Antibody Fv variants against the carrier domain of malformin synthetase mlfA

The target is the carrier domain of malformin synthetase mlfA from Aspergillus vadensis: TPASELERTLLELWAATLALDAETIHGDDSFFELGGDSVSAMKLVATARDKFKLSLSVPQMFRYPTIRQLAAEFGGPA

The starting Fv, numbered sequentially along each chain, is: VH: EVQLVQSGAEVKKPGSSVKVSCKASGGTSSNPASSWVRQAPGQGLEWMGGIMPFIDFTNYAQKFQGRVTITADESTSTAYMELSSLRSEDTAVYYCARGFERILAGIASWGQGTLVTVSS VL: NFMLTQPHSVSESPGKTVTISCTRSSGRIGRGLLYWYQQRPGSAPTTVIYRGNNRPSGVPDRFSGSIDSSSNSASLTISGLKTEDEADYYCQSYDSSAFIIVFGGGTKLTVL

All structures and binding effects described here come from computational prediction, not from measurement.

Candidate 1. VL p.Gly30Asp: predicted binding deteriorates versus the starting design. In CDR-L1, the glycine backbone hydrogen-bonds to target Glu33. The variant cannot be placed reliably on the target, but a carboxylate so close to Glu33 would plausibly be repelled. Glycine stays.

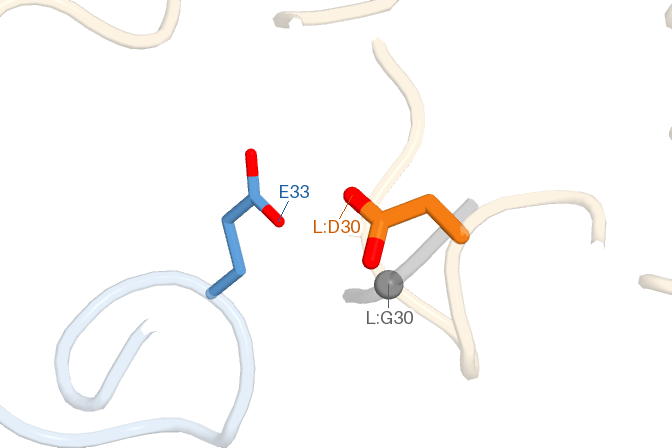
VL p.Gly30Asp beside target Glu33, with the old residue in gray, the new side chain in orange and the target in blue. Here and below, any dashes link polar atoms that lie close in one sampled model; the text goes by what most predictions agree on, which may be fewer bonds.

Candidate 2. For VL p.Arg51Tyr, the computed result is a loss relative to the current lead, still the starting design. This CDR-L2 arginine forms a salt bridge with target Asp37, which a neutral tyrosine cannot do. No dependable pose emerges, so the cost could lie in either the missing charge or the rigid ring.

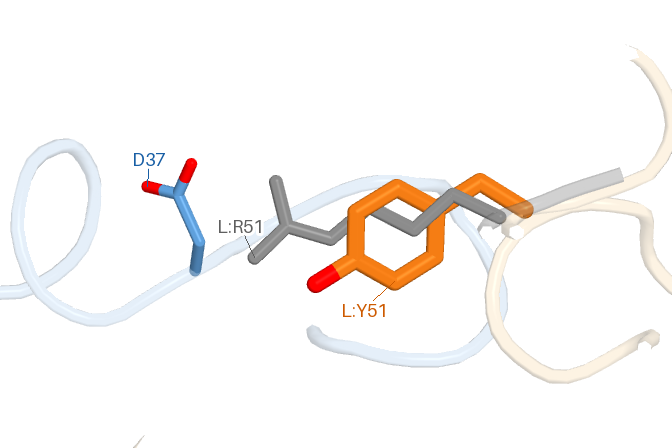
VL p.Arg51Tyr beside target Asp37.

Candidate 3. The verdict on VL p.Ser97Leu is improved predicted binding, and it becomes the current lead. The CDR-L3 serine hydrogen-bonds to target Gln69, whereas leucine only grazes target Pro65, Thr66 and Gln69. These contacts do not explain the gain.

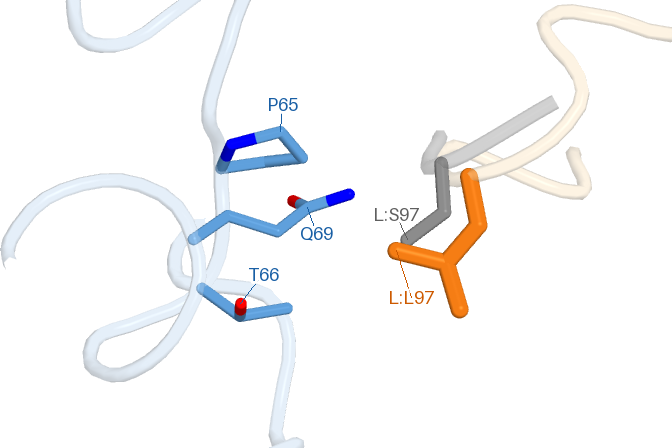
VL p.Ser97Leu with target Pro65, Thr66 and Gln69.

Candidate 4. Modeled here is VH p.Glu101Tyr, which appears to impair binding severely. The CDR-H3 glutamate rests against target Asp37 and hydrogen-bonds to the backbone and side chain of target Ser38. Tyrosine yields no trustworthy pose, probably because a bulky phenol cannot reproduce the way a carboxylate accepts those bonds.

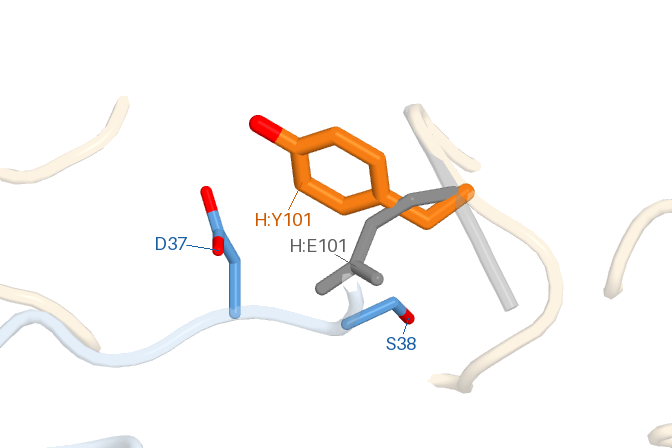
VH p.Glu101Tyr laid onto the earlier design's pose, near target Asp37 and Ser38.

Candidate 5. VH p.Glu101Asp pushes predicted binding upward. Aspartate keeps the hydrogen bonds to target Ser38 and lies against that residue instead of Asp37, while VL Arg51 regains the salt bridge to target Asp37 seen in the starting design. The shorter side chain may seat the carboxylate more comfortably. The change joins VL Leu97 in the current lead.

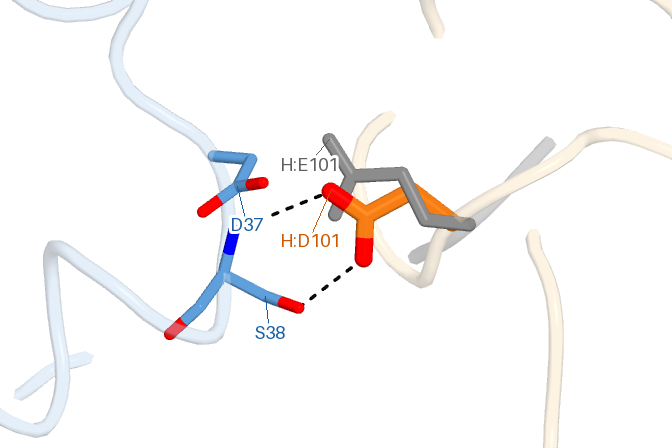
VH p.Glu101Asp with target Asp37 and Ser38.

Candidate 6. VL p.Gly30Ser: modeled binding falls below that of the current lead. The glycine's backbone hydrogen bond to target Glu33 gives way to a serine that touches Glu33 and bonds to its backbone. The exchange looks reasonable, and the contacts leave the loss unexplained.

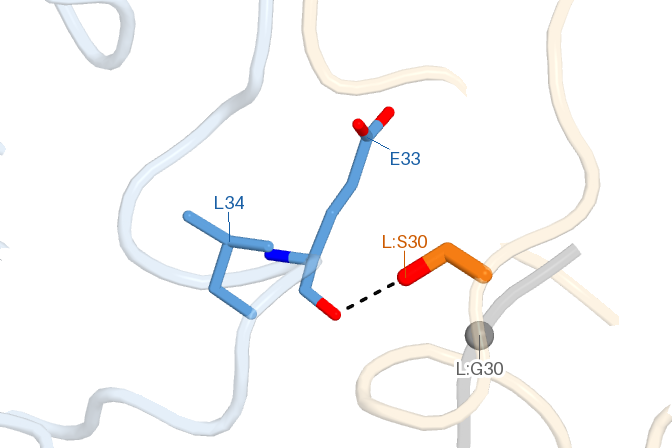
VL p.Gly30Ser with target Glu33 and Leu34.

Candidate 7. For VH p.Asp101Glu/VH p.Ile103Arg/VL p.Tyr94Trp, the prediction is a large loss, with no reliable complex. In the current lead, VH Asp101 bonds to target Ser38, VH Ile103 nestles against target Phe32 and Phe62, and VL Tyr94 brushes target Glu33. Putting a charge against the aromatic patch is a likely problem, but its effect cannot be separated from the other changes.

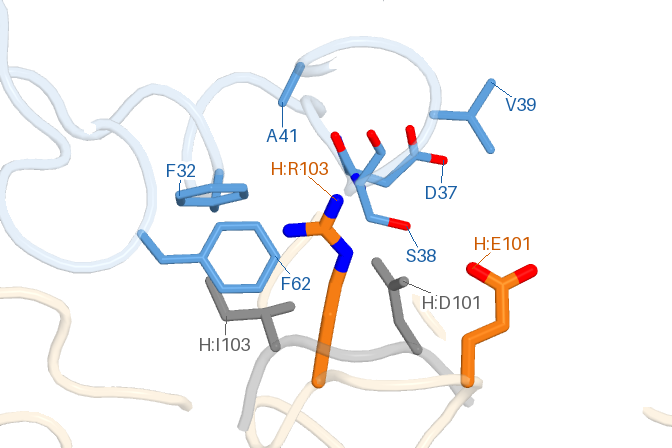
VH p.Asp101Glu/VH p.Ile103Arg laid onto the earlier design's pose, near target Phe32, Asp37, Ser38 and Phe62.

Candidate 8. The verdict on VL p.Ser96Gly is greatly impaired predicted binding. The CDR-L3 serine hydrogen-bonds to target Ser30, and the variant has no convincing pose. Glycine removes the hydroxyl and may also loosen the loop, either of which could contribute.

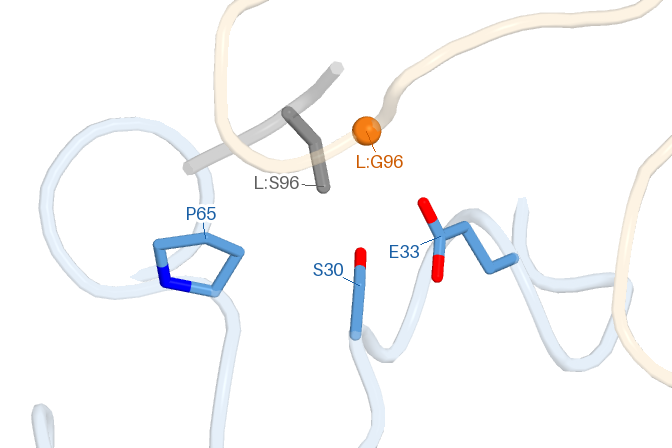
VL p.Ser96Gly with target Ser30, Glu33 and Pro65.

Candidate 9. The change modeled is VL p.Tyr94Arg, and it appears to weaken binding sharply. This CDR-L3 tyrosine has only marginal contact with target Glu33, too little to explain why the variant cannot be placed with confidence. The ring may instead support the shape of the surrounding loops.

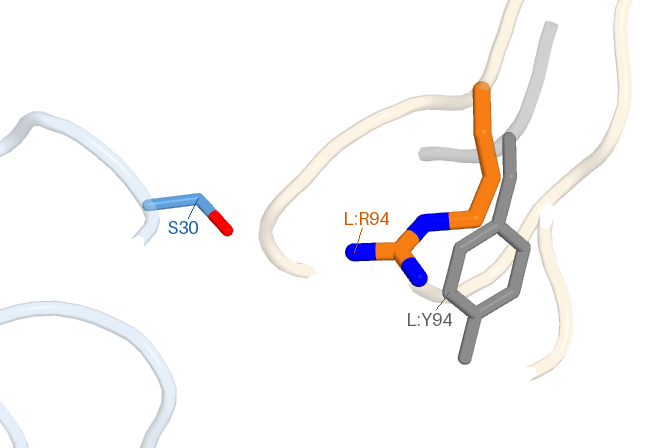
VL p.Tyr94Arg near target Ser30.

Candidate 10. VL p.Gly30Ala pushes predicted binding downward. Alanine lies against target Glu33 without the glycine's backbone hydrogen bond, and the salt bridge from VL Arg24 to Glu33 disappears. In this version of CDR-L1, even a methyl group may shift the loop.

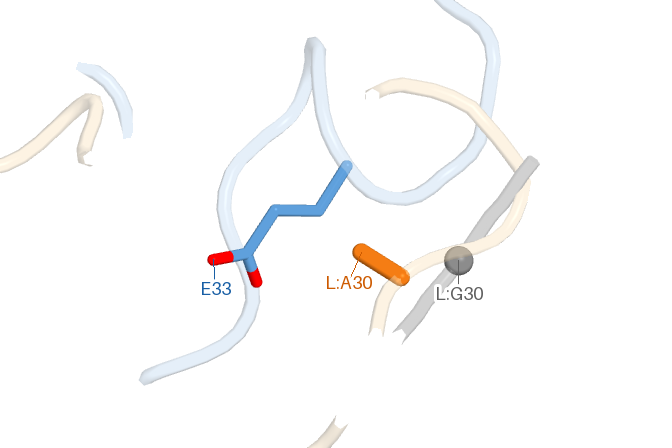
VL p.Gly30Ala beside target Glu33.

Candidate 11. VL p.Leu33Phe: computed binding holds steady. Like leucine, the ring in CDR-L1 contacts target Phe32 and Glu33, and it also reaches target Ser30. VL Arg51 gains hydrogen bonds to the backbone of target Phe32 and Glu33. However, VH Ile55 loses its packing against target Arg63, VH Asp101 its packing against target Ser38, and VL Arg24 its salt bridge. Gains and losses seem to cancel, and leucine stays.

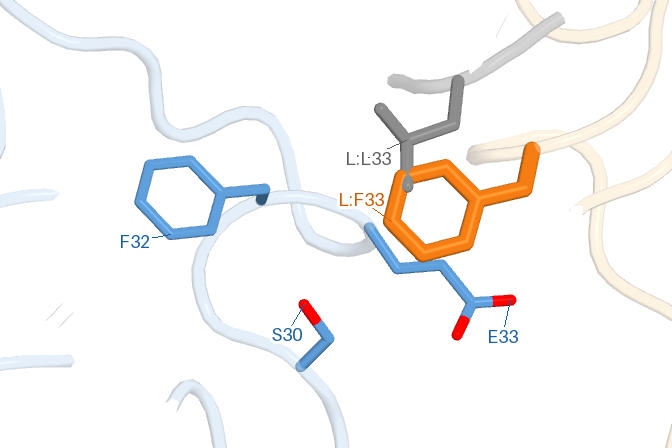
VL p.Leu33Phe with target Ser30, Phe32 and Glu33.

Candidate 12. For VH p.Ile55Val/VL p.Gly30Ser/VL p.Leu33Tyr, the computed result is a heavy loss and no dependable pose. Valine shortens a CDR-H2 side chain that covers target Pro59, Phe62 and Arg63, while tyrosine brings bulk and a hydroxyl near target Phe32. The serine, beside target Glu33, is unfavorable alone in candidate 6, but each change's share here is unknown.

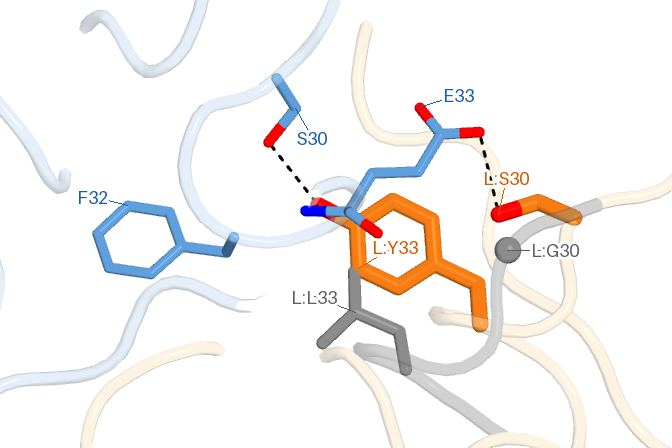
VL p.Gly30Ser/VL p.Leu33Tyr with target Ser30, Phe32 and Glu33.

Candidate 13. The verdict on VL p.Leu33His is much poorer predicted binding. The variant finds no clear position on the target. Histidine is more polar than either leucine or phenylalanine, so it is probably a worse partner for the ring of target Phe32.

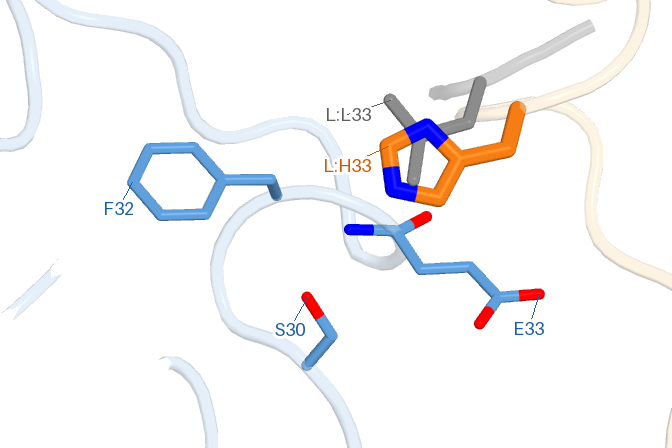
VL p.Leu33His with target Ser30, Phe32 and Glu33.

Candidate 14. Modeled together, VL p.Arg51Met/VL p.Tyr94Trp/VL p.Ser96Lys appear to impair binding greatly, leaving no credible pose. Methionine cannot reproduce the arginine's salt bridge to target Asp37 or its hydrogen bond to the backbone of target Gly35. Tryptophan enlarges a ring near target Glu33, and lysine replaces the small partner of target Ser30. Any of these could contribute.

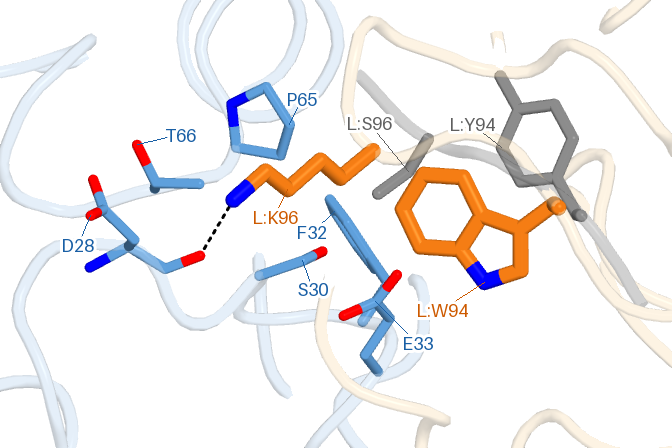
VL p.Tyr94Trp/VL p.Ser96Lys with target residues including Ser30, Phe32, Glu33 and Pro65.

Candidate 15. VL p.Gly30Leu/VL p.Gly32Phe/VL p.Leu97Gln moves predicted binding upward. VL Leu30 leans on target Glu33, and VL Phe32 covers target Leu34 and Gly35, in a region that glycine only skims. VL Gln97 replaces leucine's faint contacts with packing against target Thr66 and hydrogen bonds to target Glu33 and the Asp28 backbone. Together these apparently outweigh the lost salt bridges of VL Arg24 and Arg51, though no single change can take the credit. All three carry forward.

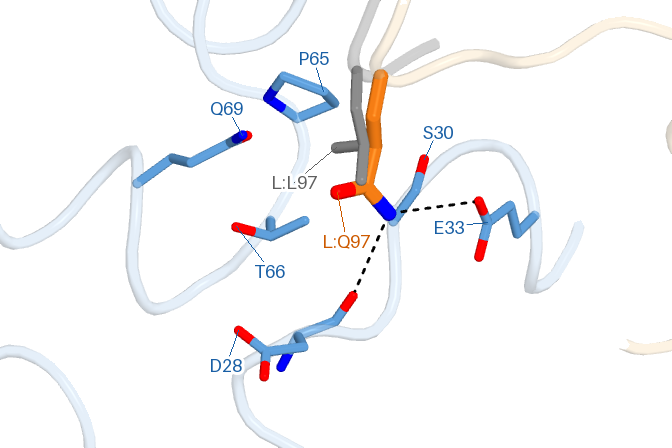
VL p.Leu97Gln with target residues including Asp28, Glu33, Thr66 and Gln69.

Candidate 16. VL p.Leu30Ser: predicted binding improves, and this becomes the current lead. Serine still touches target Glu33 and adds a hydrogen bond to its backbone, although VL Gln97 loses its own bond to Glu33. A small polar residue seems to suit this spot better than leucine. Note that candidate 6 compares serine with glycine, and does so in a different background.

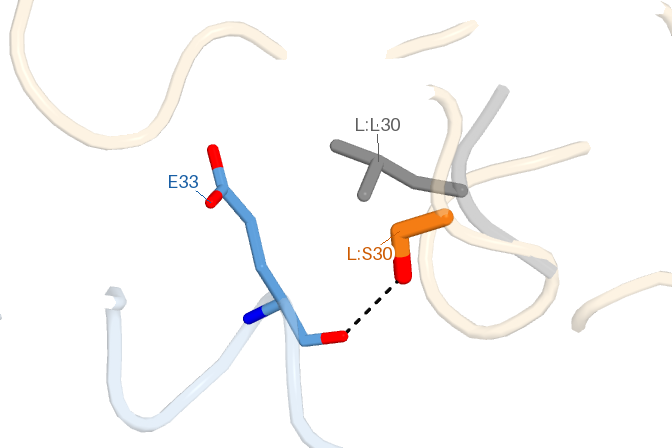
VL p.Leu30Ser beside target Glu33.

Candidate 17. For VL p.Leu33Phe in this background, the prediction is a large loss. The ring keeps leucine's contacts with target Phe32 and Glu33, VL Phe32 gains contact with Glu33, and VL Gln97 bonds to the backbone of target Asp28. None of this explains the drop. The same change is neutral in candidate 11, so perhaps the remodeled loop, with VL Phe32 next door, accommodates another ring poorly.

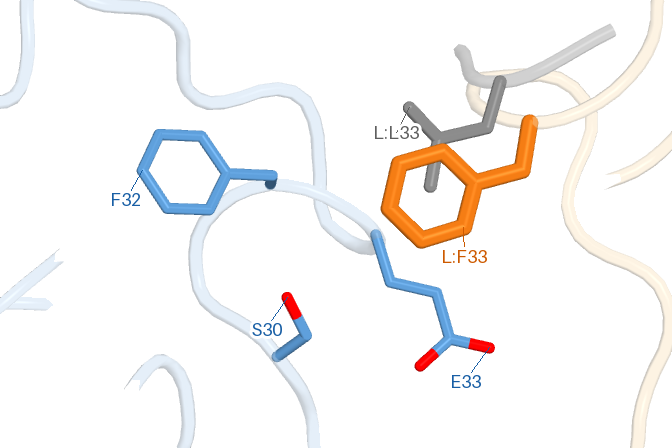
VL p.Leu33Phe near target Ser30, Phe32 and Glu33.

Candidate 18. The verdict on VL p.Gln97Thr is roughly equivalent predicted binding. In the current lead, glutamine rests on target Thr66 and hydrogen-bonds to target Gln69, while threonine scarcely reaches these residues or target Pro65. The glutamine's contacts therefore seem to add little, but it stays.

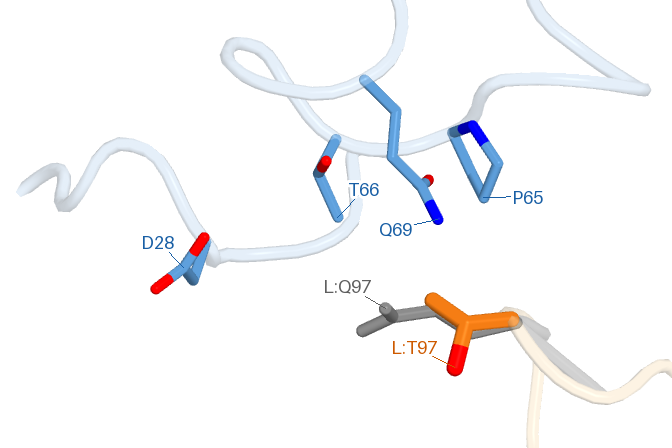
VL p.Gln97Thr with target Asp28, Pro65, Thr66 and Gln69.

The best design overall is candidate 16, which differs from the start by VH p.Glu101Asp/VL p.Gly30Ser/VL p.Gly32Phe/VL p.Ser97Gln. It is predicted to bind far better than the starting design, with moderate confidence in the modeled interface.

Its sequence is: VH: EVQLVQSGAEVKKPGSSVKVSCKASGGTSSNPASSWVRQAPGQGLEWMGGIMPFIDFTNYAQKFQGRVTITADESTSTAYMELSSLRSEDTAVYYCARGFDRILAGIASWGQGTLVTVSS VL: NFMLTQPHSVSESPGKTVTISCTRSSGRISRFLLYWYQQRPGSAPTTVIYRGNNRPSGVPDRFSGSIDSSSNSASLTISGLKTEDEADYYCQSYDSQAFIIVFGGGTKLTVL

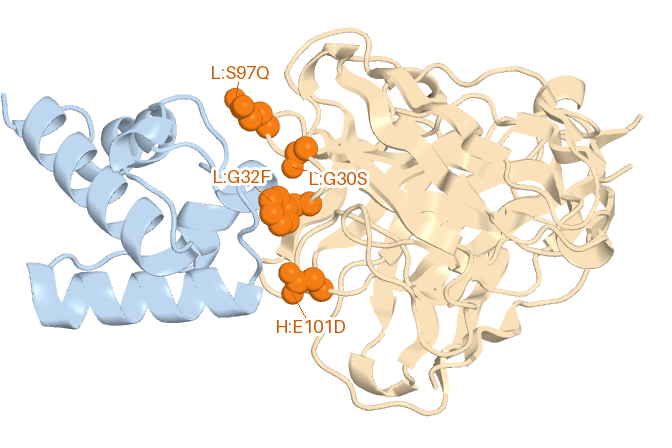
The final complex, with the target in pale blue, the binder in pale orange and the side chains that differ from the start as orange spheres.

The predictions favor hydrophobic cover for target Phe32 and Phe62, supplied by VH Phe54, Ile55 and Ile103 and by VL Leu33. VH Arg102 also lies against target Phe62, and VL Phe99 against target Arg63. Among the polar contacts, they favor a short carboxylate at VH 101 for target Ser38, despite the like charge of nearby Asp37, and serine at VL 96 for target Ser30. Arginine is preferred at VL 51, where it ends up bonded to the backbone of target Gly35, and VL Arg28 pairs with target Asp29.

In CDR-L1, the best model combines VL Ser30 with VL Phe32, although that ring is never tested alone. While VL 32 is glycine, glycine is also preferred at VL 30. VL 97 is more tolerant, accepting glutamine or threonine about equally.

The predictions argue against tyrosine at VH 101 or VL 51, aspartate at VL 30, arginine in place of VL Tyr94, and glycine at VL 96. At VL 33 they disfavor histidine and tolerate phenylalanine only in the earlier background, so leucine is the safer choice.